The target was a thioesterase superfamily protein from Natrialba: MSFTRTWTVRFSDTDPFGIAHYPRLIEAIHETSELFLESIGWPLWDLIDVHEIGIPLVSMNFDFTGQVSGGDEVDIRLQTTVGDSSLRFHYRAVHDGTIVFEGTEHRVCVPVNGASSISVPDEFRRALESAAR

The starting binder was an antibody Fv: VH: EVQLQQSGAELVRPGSSVKISCKGSGYTFTDYFMNWVKQRPGQGLEWIGQINPRYGIINYNGKFKGKATLTADKSSSTAYMQLSSLTSEDSAVYFCASRRSRKEPGMQFWGQGTSVTVSS VL: DIVLTQSPASLTVSLGQRATISCRASESVKRLGYNEMHWYQQKPGQPPKLLIYRASTLQSGIPARFSGSGSRTDFTLTINPVEADDVATYYCQQSAQYPWTFGGGTKLEIK

The site comprised the target's helical residues Asp46, Ile48, Asp49, Val50, His51 and Glu123 and its loop residues Trp42, Glu52, Ile53, Pro111, Val112, Asn113, Gly114, Ile118 and Pro121. Below, H: and L: mark the binder's heavy and light chains, target residues have no prefix, and numbering is sequential along each chain.

Nothing was measured in the laboratory; all structures and outcomes were computed predictions. Each mutant was made from and compared with the best design so far, called the template. The first template, the starting Fv, could not be placed reliably on the target.

With H:F33Y, H:Y55K, H:R102G and L:Y98F, binding was expected to decrease relative to the template. Neither design had a dependable pose, so contacts could not explain the difference.

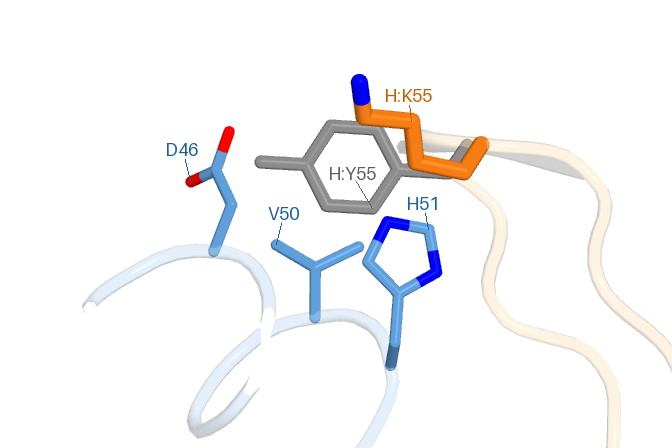
H:Y55K near Asp46, Val50 and His51, with the old side chain gray, the new one orange and target residues blue. Only one of the repeated predictions is pictured each time, with dashes for its possible hydrogen bonds; a bond that most other predictions lack is treated as absent in the text.

Predicted affinity following H:S101N turned out higher. The Fv now took up a defined position, with H:Asn101 in CDR-H3 resting against Val50. Asparagine reaches farther than serine while remaining polar, which may have suited a valine surrounded by charged and polar neighbours. This mutant became the template.

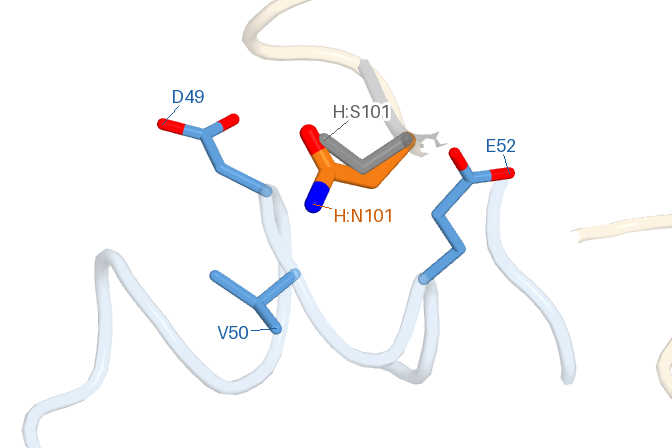
H:S101N near target Asp49, Val50 and Glu52.

Modelled engagement by the mutant carrying H:Y55R, H:I57V, H:R99S and H:R102L waned sharply. In the template, H:Arg99 and H:Arg102 formed salt bridges with Glu52 and Asp49, respectively, H:Tyr55 hydrogen-bonded to His51, and H:Ile57 lay against Pro111 and Ile118. The mutant had no reliable placement. Removing two positive charges from an acidic patch was a plausible cause, though no edit was isolated.

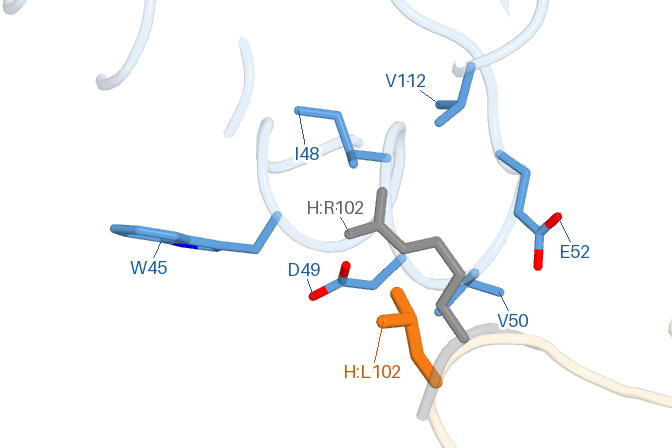
H:R102L near target Ile48, Asp49 and Glu52.

Given H:F33G, H:Y55T, H:N101D and L:Y98K, the binder was predicted to bind far less readily. The edits removed aromatic rings that had touched Glu52 (H:Phe33), His51, Ile53 and Pro121 (H:Tyr55), and Asn113 (L:Tyr98), and the pose became uncertain. Lost packing and a new negative charge near Asp49 and Glu52 could both have contributed.

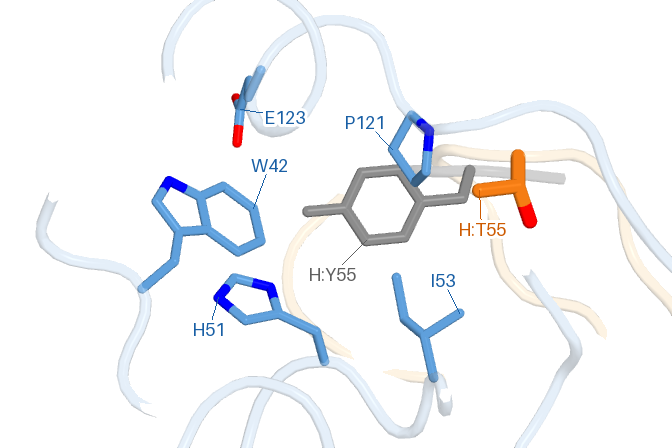
H:Y55T near target His51, Ile53 and Pro121.

The likely effect of H:N101S, H:E104D, H:Q108R and L:M37L was weaker predicted binding. No clear arrangement emerged for the complex. Of the replaced residues, only H:Asn101 had made a steady contact, with Val50. Its return to serine may have undone the earlier gain, although the other edits could not be excluded.

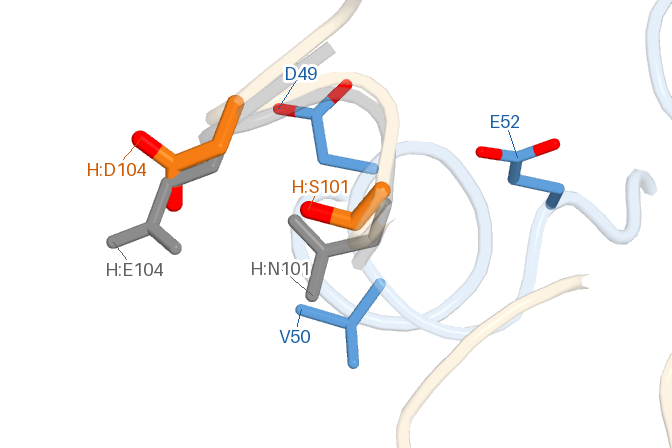
H:N101S and H:E104D near target Asp49, Val50 and Glu52.

With H:F33L, H:Y55F, H:R99K and H:R102Q, the mutant's computed engagement faded greatly, and its position was unresolved. Phenylalanine lacked the hydroxyl with which H:Tyr55 could bond to His51, and glutamine lacked the charge to pair with Asp49. Both H:Phe33 and H:Arg99, partners of Glu52, changed too, so these fairly conservative edits may have added up.

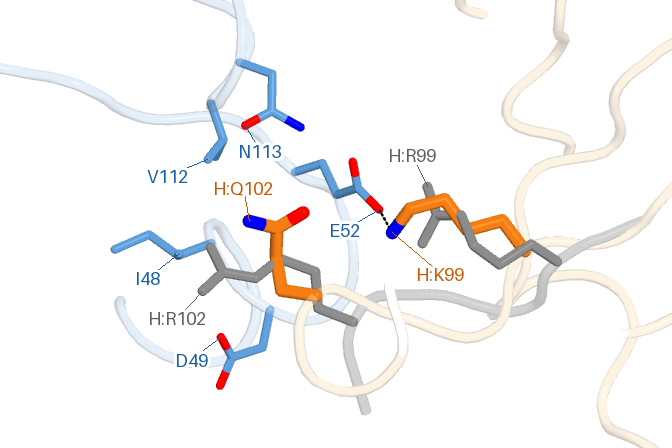
H:R102Q and H:R99K near target Ile48, Asp49 and Glu52.

Once H:F33Y, H:R99F, H:N101D and H:R102Y were introduced, binding was expected to fall far below that of the template. No trustworthy pose remained. Aromatic rings replaced the arginines paired with Glu52 and Asp49, and an aspartate was added between them, probably leaving CDR-H3 poorly matched to this acidic surface.

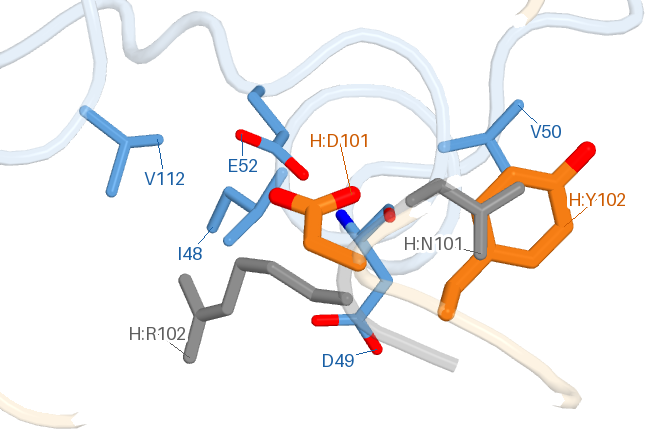
H:R102Y and H:N101D near target Asp49, Val50 and Glu52.

Predicted affinity following H:F33Y alone turned out lower. H:Phe33 in CDR-H1 had leaned on Glu52, whereas the tyrosine mutant could not be positioned with confidence. The sole difference was a hydroxyl, which perhaps crowded this spot or was buried without a partner.

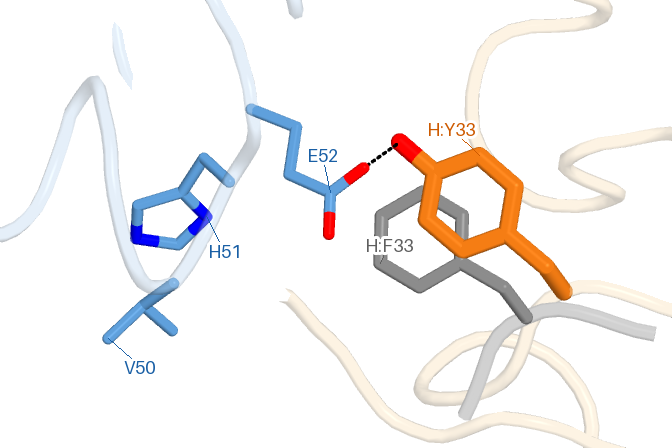
H:F33Y near target Val50, His51 and Glu52.

Modelled engagement by the H:N101I mutant waned steeply. The pose in which H:Asn101 met Val50 gave way to an uncertain one. Although isoleucine might have seemed a natural partner for valine, its branching near the backbone or its lack of a polar amide may have disturbed the loop.

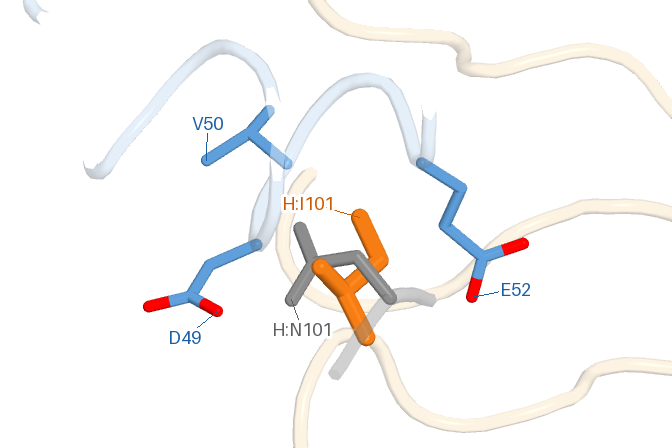
H:N101I near target Asp49, Val50 and Glu52.

Carrying L:R31Y, the binder was predicted to bind more readily. L:Arg31 in CDR-L1 had made no lasting contact, whereas tyrosine lay against Val112 and Asn113 and hydrogen-bonded to the Asn113 backbone. A ring with a polar tip apparently suited this uncharged stretch of loop. Elsewhere, the L:Ala96 backbone gained a hydrogen bond to Asn113, and H:Ile57 lost touch with Pro111. The edit was carried forward.

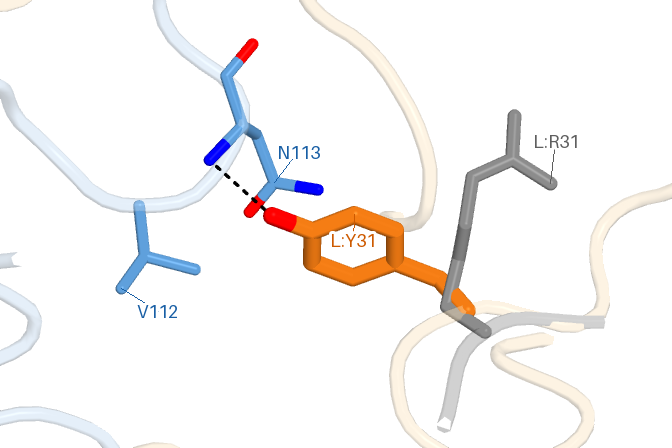
L:R31Y near target Val112 and Asn113.

The likely effect of H:R54K, H:R102F, L:Y31R and L:Q59K was much weaker predicted binding. In the template, H:Arg54 paired with Glu123, H:Arg102 held Asp49 through both charge and backbone, and L:Gln59 had no steady partner. The mutant lacked a settled pose, plausibly because it gave up both the Asp49 salt bridge and the newly acquired tyrosine contacts.

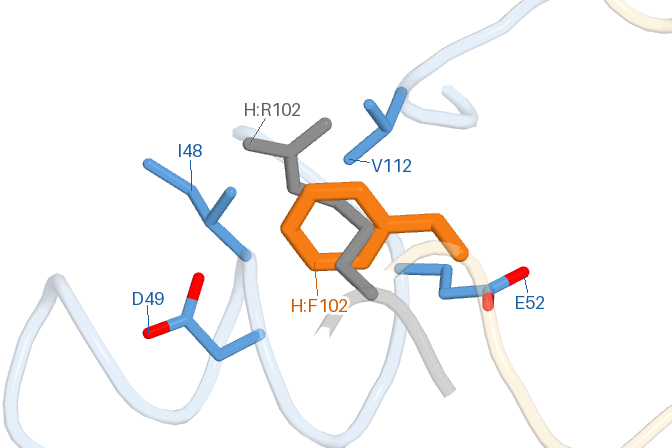
H:R102F near target Ile48, Asp49 and Glu52.

With H:Y55L, H:Q108R, L:K30Y and L:Y98F, the mutant's computed engagement intensified greatly. H:Leu55 in CDR-H2 gave up the tyrosine's hydrogen bonds to His51 and Glu123 but stayed against His51 and Pro121 and reached Trp42, suggesting that nonpolar packing sufficed there. L:Phe98 in CDR-L3 still touched Asn113 and added a backbone-to-backbone hydrogen bond with it. The L:Ser95 backbone also bonded to Asn113, and H:Ile57 reached Pro121. Positions H:108 and L:30 made no steady contact before or after. No single edit could be credited, and all four entered the template.

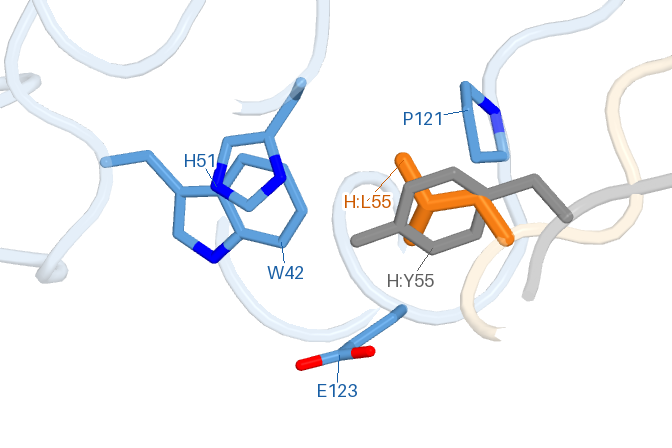
H:Y55L near target Trp42, His51, Pro121 and Glu123.

Once H:E104Q was introduced, binding was expected to stay about level with the template. Neither glutamate nor glutamine met the target consistently, so this CDR-H3 charge seemed to matter little. The edit was not retained.

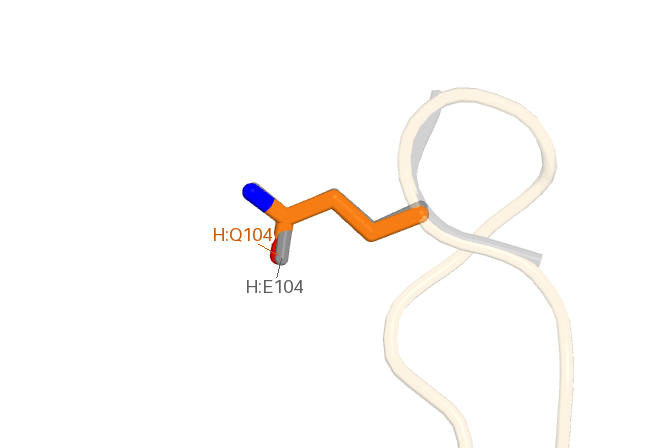
H:E104Q, with no target residue close enough to be drawn.

Predicted affinity following H:R54P, H:L55K, H:N59I and H:R99T turned out far lower, and the complex lost its defined arrangement. The arginines paired with Glu123 and Glu52 were removed, and a charge replaced the leucine beside Trp42 and Pro121. Proline may also have distorted CDR-H2, while H:Asn59 had only grazed Pro111.

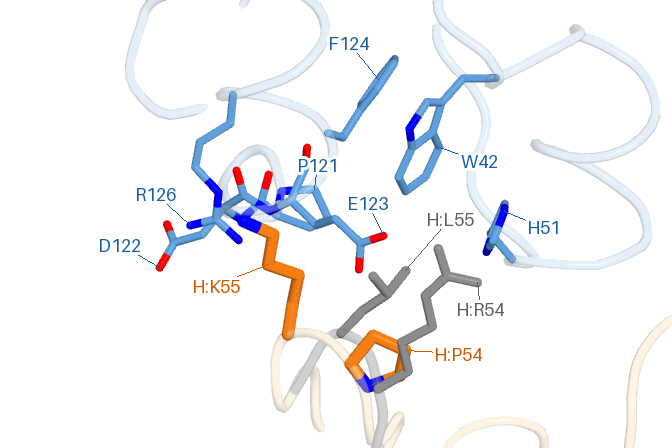
H:L55K and H:R54P near target Trp42, His51, Pro121 and Glu123.

Modelled engagement by the L:Y31P mutant waned. Tyrosine had covered Val112 and bonded to its backbone, whereas proline, probably too short to reach, made no persistent contact. The salt bridge from H:Lys103 to Asp46 and the bond from L:Ser95 to Asn113 also disappeared, suggesting a wider shift at the interface.

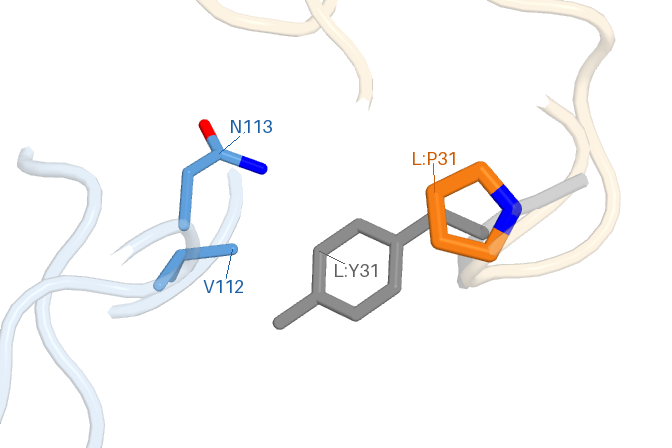
L:Y31P near target Val112 and Asn113.

Bearing H:F33S, H:R54I, L:Y31H and L:W100Y, the binder was predicted to bind less readily. L:His31 kept the bond to the Val112 backbone, both it and L:Tyr100 hydrogen-bonded to Asn113, and L:Leu32 reached Val112. However, H:Ser33 no longer met Glu52, and H:Ile54 touched Glu123 without a salt bridge. H:Leu55 also lost Trp42, H:Arg102 lost Ile48, and H:Lys103 lost its pairing with Asp46. The heavy-chain losses seemed to outweigh the light-chain gains.

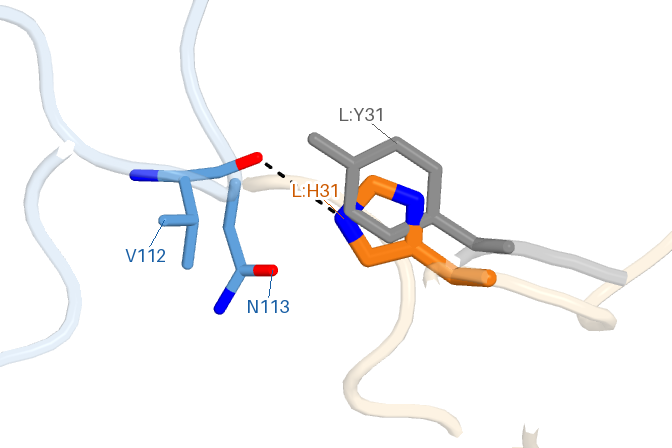
L:Y31H near target Val112 and Asn113.

The best design overall carried H:Y55L, H:S101N, H:Q108R, L:K30Y, L:R31Y and L:Y98F: VH: EVQLQQSGAELVRPGSSVKISCKGSGYTFTDYFMNWVKQRPGQGLEWIGQINPRLGIINYNGKFKGKATLTADKSSSTAYMQLSSLTSEDSAVYFCASRRNRKEPGMRFWGQGTSVTVSS VL: DIVLTQSPASLTVSLGQRATISCRASESVYYLGYNEMHWYQQKPGQPPKLLIYRASTLQSGIPARFSGSGSRTDFTLTINPVEADDVATYYCQQSAQFPWTFGGGTKLEIK

It was predicted to bind far better than the starting Fv, although its interface was modelled with only moderate confidence.

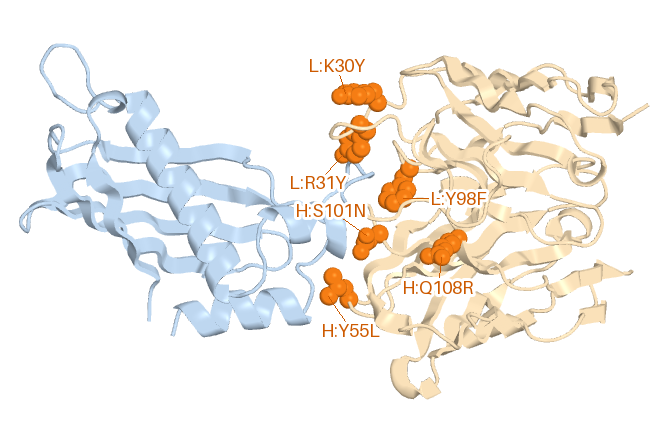
The whole final complex, with the target pale blue, the binder pale orange and side chains that differ from the start as orange spheres.

Taken together, the predictions favored positive side chains facing the target's acids: H:Arg54 at Glu123, H:Arg99 at Glu52, H:Arg102 at Asp49 and H:Lys103 at Asp46. They also favored nonpolar packing by H:Leu55 against Trp42, His51 and Pro121 and by H:Ile57 against Ile118 and Pro121, with the backbones of L:Ser95, L:Ala96 and L:Phe98 holding Asn113. These preferences were inferred from contacts and combined edits. Single edits gave more direct support to phenylalanine at H:33 beside Glu52, asparagine at H:101 beside Val50 and tyrosine at L:31 beside Val112. The predictions disfavored tyrosine at H:33, serine or isoleucine at H:101, arginine or proline at L:31, and every tested combination that replaced a salt-bridging arginine.